# Editing a minibinder against sulfopyruvate decarboxylase subunit alpha

The target was sulfopyruvate decarboxylase subunit alpha from Micromonosporaceae, possibly a single domain of it.

Target sequence: MRRFEWESLFPAEIDCVVTVPDSMLTPVVRRVVETTDLDYLQTVHESQAVAMAVGLALAGRRPLVCMENSGLRAAGETIARLVVLHQLPLLTLVSDRGGYGDPNWWAQYHSDHMRGLISLFALVGTVAATPTELTRALRGGLDVVATRMRSAVVVAAPELLKGLRRELG

Starting binder: MLTEEKLDRVLKTTPPEILIQFFKGAGKAAKVSASSEEEKEEFRKKYRKVVRKLKEITKDPSLKEFAEEALS

The predicted pose of the binder on its target:
């Protein structure tokens, strides 16, 4: 019995991915998209990704935003204006970048800023450290979006992404 | 789902540069993967409001090209 399968790593209820390139996360997301029928929409900035994803959700799609954790900061105005002010909930998957010079994923400014922004925007956040945890966290995030009118953020632990990247081949 | 009231508030209160990207997302959904005839028709109603707002945004010279791109 397999430990995980690429085609089921993301819950099937997600029907499109809106991404900003991230060296840790993008290769993993591309592999999932290659094994599924997910639409893949690449953007160049996190504000664009959030705004486009809210527009997709408006149209009845079930997008997943994928970006570096610093993207919560970069898209802050758009999150505040669309997601928070108008209660337009969104599901986001972030890599957990610890910033340069930090030896662990709890790196000072990226992790601190991420946690602060999760609190400031009243997001529901969780960390996924295994492929099984990732799938469960994304499914839980979809439930939060659908039933609680709140946005959710799943944080992909560095060890999770490193492990998944080793399985590319 | 987005209610008519929420869409009206979004259109009235969201900065135009953010609205342009929001509308690109909605437009991509309309072109690619609306799944039922009911969803397609409801989206067409929302899309008419979106197009009208983008046309108003084109009156701002600083945003004209970006709003026109979103309309295309």
């Amino acid at each position: 019995m397999r430990r995980f399968e690429w085609e089921s790593l993301f819950p099937a209820e997600i029907d499109c991915v809106v991404t900003v390139p991230d060296s840790m996360l993008t290769p993993v997301v591309r592999r999932v998209v290659e094994t599924t029928d997910l639409d893949y929409l690449q953007t160049v900035h996190e504000s664009q990704a959030v705004a486009m994803a809210v527009g997709l959700a408006l149209a009845g799609r079930r997008p997943l935003v994928c970006m570096e954790n610093s993207g919560l900061r970069a898209a802050g105005e758009t999150i505040a204006r669309l997601v928070v002010l108008h209660q337009l909930p969104l599901l986001t998957l972030v890599s957990d970048r610890g910033g340069y010079g930090d030896p662990n994923w709890w790196a000072q400014y990226h992790s601190d800023h991420m946690r602060g922004l999760i609190s400031l925007f009243a997001l529901v956040g969780t960390v996924a450290a295994t492929p099984t945890e990732l799938t469960r966290a994304l499914r839980g995030g979809l439930d939060v979006v659908a039933t609680r009118m709140r946005s959710a953020v799943v944080v992909a632990a560095p060890e999770l992404l490193k492990g998944l990247r080793r399985e590319l081949g | 789902m987005l209610t008519e009231e929420k869409l009206d508030r979004v259109l009235k209160t969201t900065p135009p540069e953010i609205l342009i990207q929001f509308f690109k997302g909605a437009g991509k959904a309309a072109k690619v993967s609306a799944s039922s005839e009911e969803e397609k028709e409801e989206f067409r109603k929302k899309y008419r409001k979106v197009v009208r707002k983008l046309k108003e945004i084109t009156k701002d010279p600083s945003l004209k090209e970006f709003a026109e791109e979103a309309l295309s």

Every structure was modelled, and every verdict on binding came from a predicted interface score, not a measurement.

## Step 1: Arg9→Gly and Ala29→Gly

Predicted affinity was higher with Arg9→Gly and Ala29→Gly, and this variant became the running best. In binder helix 1, Arg9 had only grazed target His86, whereas Gly9 made a backbone hydrogen bond to it. In helix 2, Ala29 had rested against target Leu56 and Arg61; Gly29 merely brushed these and Ala59. Removing side chains may have let the backbone settle closer.

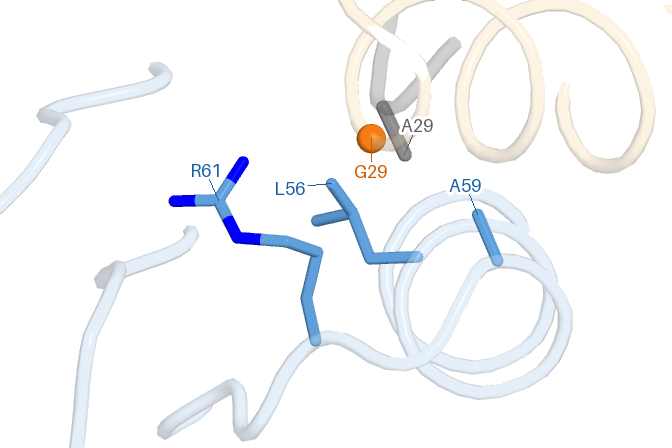
Ala29→Gly beside target Leu56, Ala59 and Arg61, with the old side chain gray, the new orange and target residues blue. These views use one predicted model apiece and draw its polar contacts as dashes; the text counts only contacts that most of the models share.

## Step 2: Val32→Tyr, Lys46→Leu and Glu65→Lys

Val32→Tyr, Lys46→Leu and Glu65→Lys were together expected to help, and were carried forward. Unlike the shorter valine, loop residue Tyr32 just reached target Arg61. Positions 46 (helix 3) and 65 (helix 4) had no lasting target contact before or after. Binder Thr3 and Leu7 replaced Leu2 against target Leu58, and Thr14 met target Arg81, so the benefit may have been indirect.

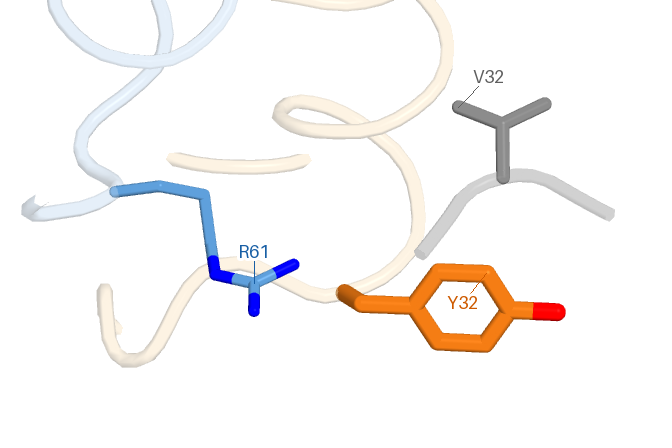
Val32→Tyr near target Arg61, with the old binder overlaid on the new pose.

## Step 3: Val10→Ser, Phe22→Tyr and Phe43→His

With Val10→Ser, Phe22→Tyr and Phe43→His, predicted affinity was far lower. In helix 1, Ser10 exchanged valine's packing against target Leu82 and His86 for a hydrogen bond to His86. In helix 2, Tyr22 lost target Ala51 but reached Leu82. In helix 3, His43 hydrogen-bonded to the backbone of target Leu58 and Ala59, residues that phenylalanine had covered. The new bonds apparently could not repay the cost of making a largely hydrophobic contact more polar.

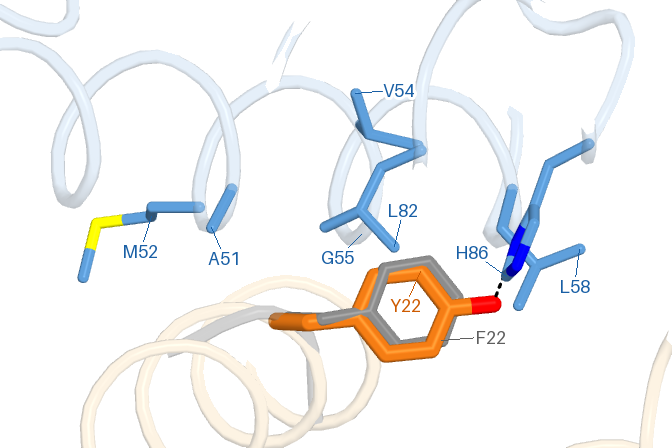
Phe22→Tyr among target Ala51, Val54, Gly55, Leu58 and Leu82.

## Step 4: Thr13→Val and Lys28→Phe

The variant carrying Thr13→Val and Lys28→Phe was greatly inferior by the score. Val13, in helix 1, kept the backbone hydrogen bond to target Arg81 but, lacking a hydroxyl, lost the bond to His86. In helix 2, Phe28 added target Asp39 and Leu56 to lysine's contact with Leu41. The broken bond plausibly outweighed this wider packing.

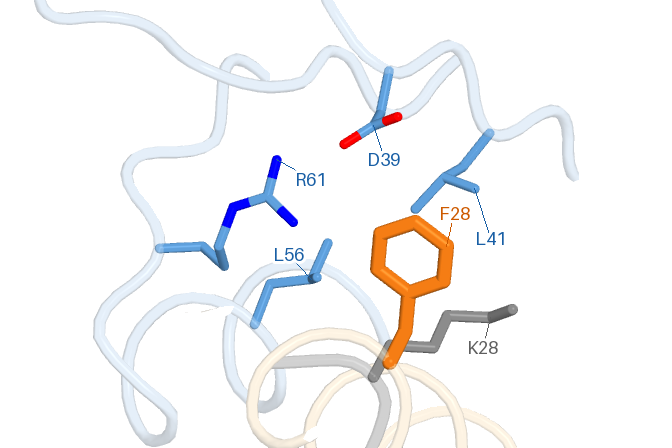
Lys28→Phe beside target Asp39, Leu41 and Leu56.

## Step 5: Ile18→Val and Ala26→Val

Two helix 2 edits, Ile18→Val and Ala26→Val, were expected to hurt. Ile18 had leaned on target Ser47, while the shorter valine only skimmed Ala51, Thr78 and Leu82. Val26 met target Gly55, as alanine had. Position 18 may have been underfilled, or position 26 crowded.

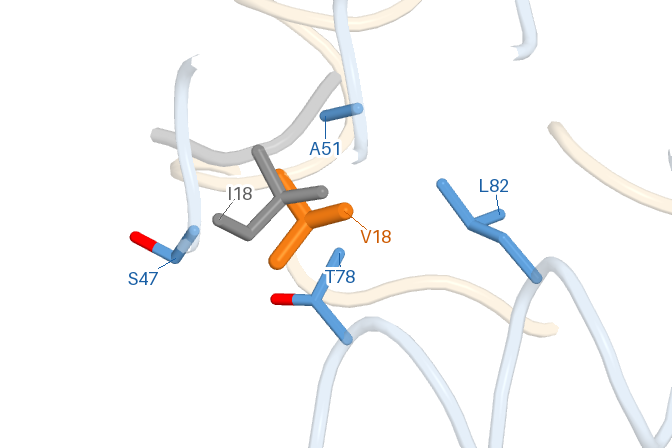
Ile18→Val near target Ser47, Ala51, Thr78 and Leu82.

## Step 6: Lys24→His, Gly25→Asp and Ser33→Ala

Predicted affinity fell sharply after Lys24→His, Gly25→Asp and Ser33→Ala, and the binder could not be placed reliably. Previously, Lys24 in helix 2 had grazed target Met52, Gly25 had lain by Met52, Gly55 and Leu56, and loop residue Ser33 had hydrogen-bonded to the target Ala59 backbone. Forcing a charged aspartate into the tight, nonpolar space at position 25 was a plausible cause.

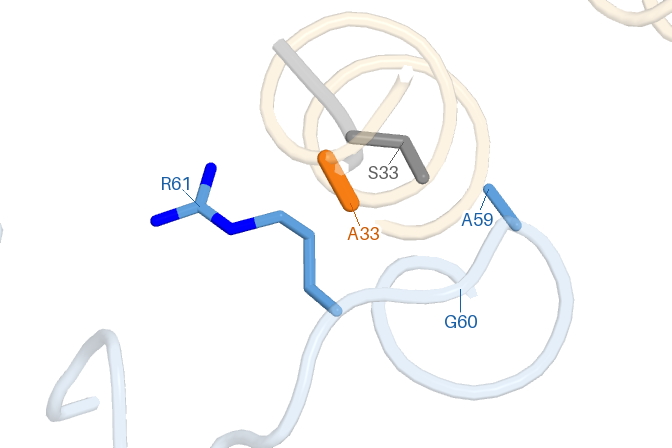
Ser33→Ala near target Ala59, Gly60 and Arg61, with the variant overlaid on the earlier pose.

## Step 7: Gln21→Asn, Gly29→Leu and Phe43→Ser

Gln21→Asn, Gly29→Leu and Phe43→Ser gave a design inferior by the score. Asn21, in helix 2, retained glutamine's contact with target Gln48, and Leu29 pressed against target Ala59. Ser43, however, gave up phenylalanine's packing against target Leu58 and Ala59, and this lost nonpolar cover may have contributed.

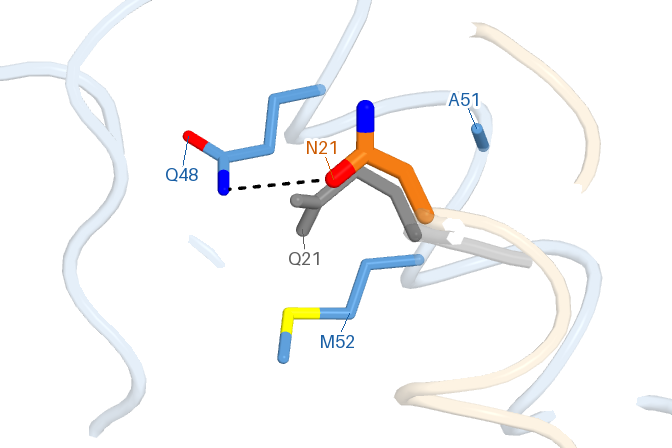
Gln21→Asn beside target Gln48, Ala51 and Met52.

## Step 8: Lys6→Asn, Gln21→His and Gly29→Phe

Combining Lys6→Asn, Gln21→His and Gly29→Phe was expected to hurt badly. Lys6, in helix 1, had hydrogen-bonded to the backbone of target His86 and lain along Leu88; the shorter asparagine did neither. His21 still met target Gln48. Phe29 only brushed target Arg61, so its ring seemingly found no pocket where glycine had sat.

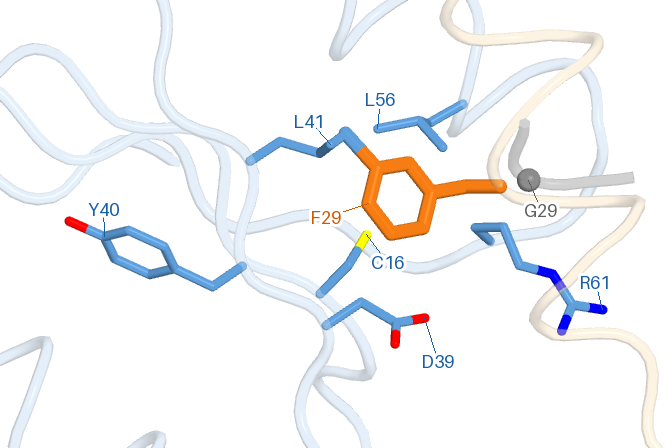
Gly29→Phe near target Leu41, Leu56 and Arg61, with the old binder overlaid on the new pose.

## Step 9: Val10→Ile, Phe22→Trp and Phe43→Leu

Predicted affinity was lower with Val10→Ile, Phe22→Trp and Phe43→Leu. Ile10 traded target Leu82 for Leu88, Trp22 traded Ala51 for Leu82 and Leu88, and Leu43 kept Ala59 but lost Leu58. Binder Lys6 also left target Leu88. All three positions remained hydrophobic, suggesting that shape mattered too.

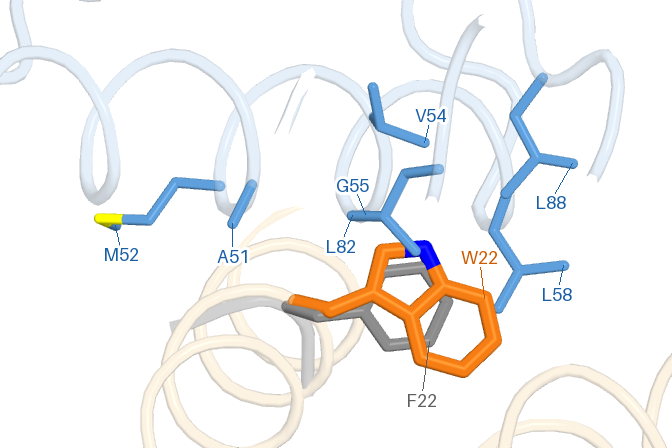
Phe22→Trp among target Val54, Gly55, Leu58, Leu82 and Leu88.

## Step 10: Phe23→Leu and Ser33→Pro

Phe23→Leu with Ser33→Pro proved superior by the score and became the running best. Position 23, in helix 2, held no persistent target contact with either residue, and proline lost serine's hydrogen bond to the target Ala59 backbone. Elsewhere, binder Ile18 moved from target Ser47 to Thr78 and Leu82, and Phe22 also reached Leu82. A stiffer loop or a repacked binder core may have seated helix 2 better.

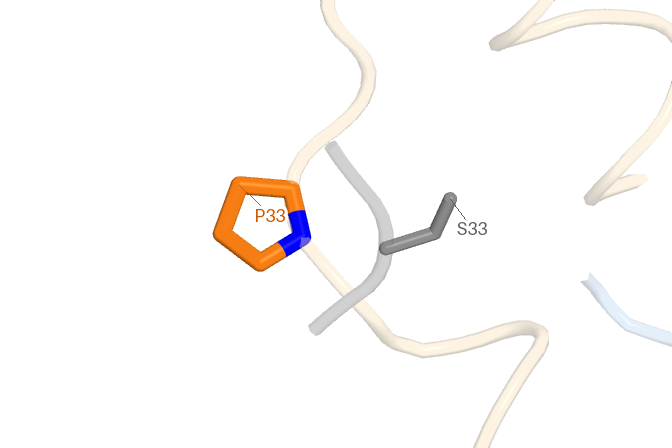
Ser33→Pro, with the old binder overlaid on the new pose and no target residue near enough to draw.

## Step 11: Thr13→Glu and Phe22→Tyr

Together, Thr13→Glu and Phe22→Tyr lowered predicted affinity. Glu13 kept the backbone bond to target Arg81 but lost threonine's bond to His86. Tyr22 touched target Leu88 in place of Leu82, and binder Ile18 slipped off target Thr78 and Leu82. Either the missing bond or the disturbed packing could have been responsible.

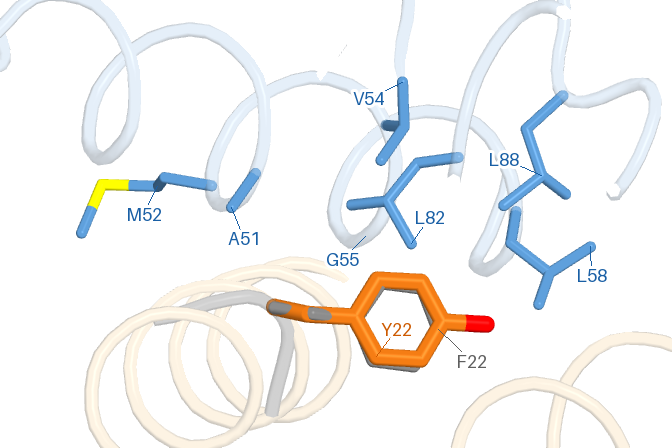
Phe22→Tyr among target Ala51, Val54, Leu58, Leu82 and Leu88.

## Step 12: Leu2→Tyr and Ala34→Gly

Leu2→Tyr and Ala34→Gly, both in loops, left predicted affinity essentially unchanged and were not kept. Tyr2 lay against target Leu58 as leucine had, and position 34 made no stable contact either way. These peripheral sites appeared tolerant.

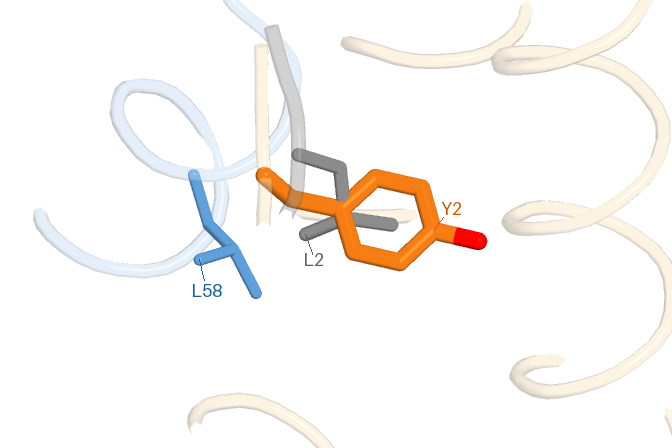
Leu2→Tyr beside target Leu58.

## Step 13: Ile18→Met and Leu46→Asn

Much lower predicted affinity followed Ile18→Met and Leu46→Asn. Met18 added target Glu77 and Arg81 to isoleucine's contacts with Thr78 and Leu82. Leu46 had by then come to rest on target Ala59, a contact that polar asparagine lost. Methionine's longer reach may also have disturbed the fit, since binder Val10 left target Leu82 and Phe22 left Ala51.

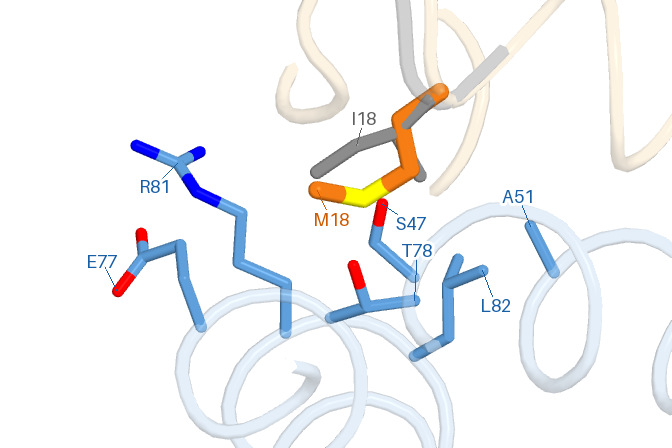
Ile18→Met near target Glu77, Thr78, Arg81 and Leu82.

## Step 14: Lys24→Ile and Gly25→Ala

The adjacent edits Lys24→Ile and Gly25→Ala were expected to hurt considerably. Ile24 lost lysine's contact with target Met52. Ala25 pressed on target Met52 and Gly55, which glycine had only skimmed, and binder Lys28 left target Leu41. As with aspartate, any side chain at position 25 may have wedged the helices apart, although position 24 changed both times too.

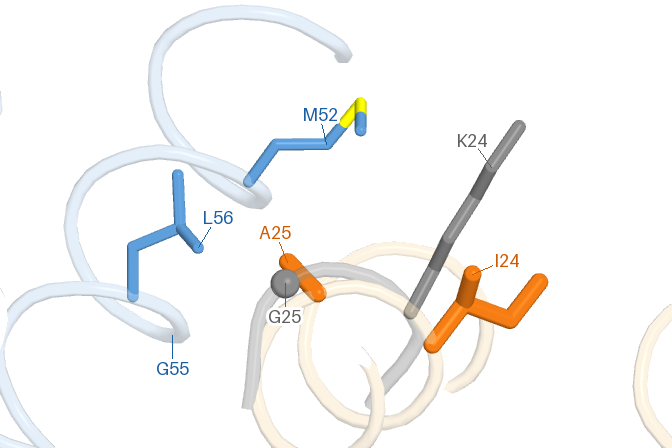
Lys24→Ile and Gly25→Ala beside target Met52, Gly55 and Leu56.

## Step 15: Ile18→Val and Ala26→Gly

By the score, the pairing of Ile18→Val and Ala26→Gly was far inferior. Valine loosened isoleucine's hold on target Thr78 and Leu82, and glycine weakened alanine's contact with target Gly55. Binder Phe22 also lost target Leu82. Trimming both side chains probably left gaps along helix 2, and glycine may have destabilized it.

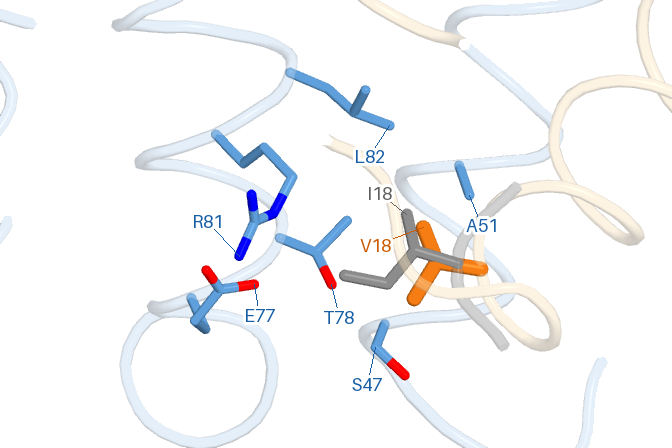
Ile18→Val near target Ala51, Thr78 and Leu82.

## Step 16: Lys6→Gln, Thr13→Val and Ala30→Leu

Lys6→Gln, Thr13→Val and Ala30→Leu reduced predicted affinity steeply. Lys6 had by then been bonded to the backbone of target Gln87; Gln6 bonded to that of His86 instead and lost Leu88. Val13 touched target Arg81 but lost the hydrogen bonds to both Arg81 and His86. In helix 2, Leu30 grazed target Ala59 just as alanine had. Weaker anchoring of helix 1 was a likely explanation.

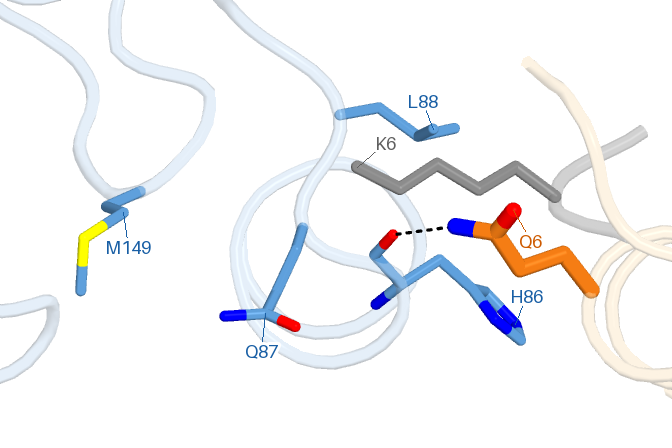
Lys6→Gln near target His86, Gln87, Leu88 and Met149.

## What the predictions favor

The best design overall came from step 10 and carried Arg9→Gly, Phe23→Leu, Ala29→Gly, Val32→Tyr, Ser33→Pro, Lys46→Leu and Glu65→Lys. Its interface was confidently modelled, and its predicted affinity was far higher than at the start.

Final binder: MLTEEKLDGVLKTTPPEILIQFLKGAGKGAKYPASSEEEKEEFRKLYRKVVRKLKEITKDPSLKKFAEEALS

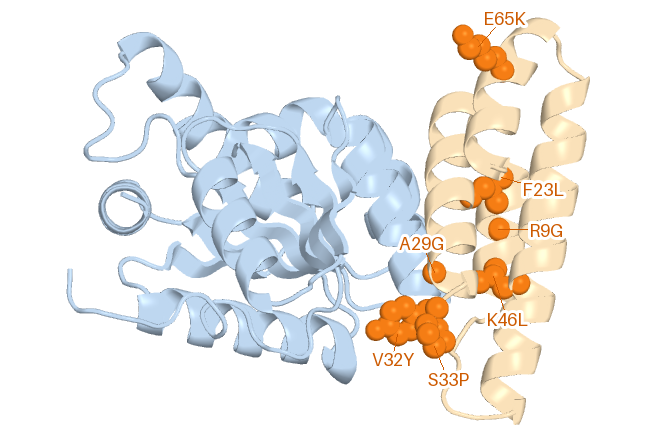
The final complex, with the target pale blue, the binder pale orange and side chains that differ from the start as orange spheres.

Because edits always came in groups, each positional preference is an inference. The predictions favor a closely fitted hydrophobic center: binder Phe22 across target Ala51, Val54, Gly55, Leu58 and Leu82, with branched Ile18 and Val10 also against Leu82. Opposite target Gly55, they favor small residues, glycine at binder position 25 and alanine at 26, with glycine nearby at 29.

On helix 1, they favor threonine at position 13 for hydrogen bonds to target Arg81 and His86, and a long lysine at position 6 to reach the target backbone beside Leu88. On helix 3, they favor nonpolar Phe43 and Leu46 near target Leu58 and Ala59. Binder Gln21, Lys24 and Lys28 line the edge, against target Gln48, Met52 and Leu41 respectively.

The predictions argue against polar replacements in the hydrophobic patch, bulk at positions 25 and 29, and resizing the central side chains, even when that adds contacts. The gains came from groups of edits around this center that left its residues intact.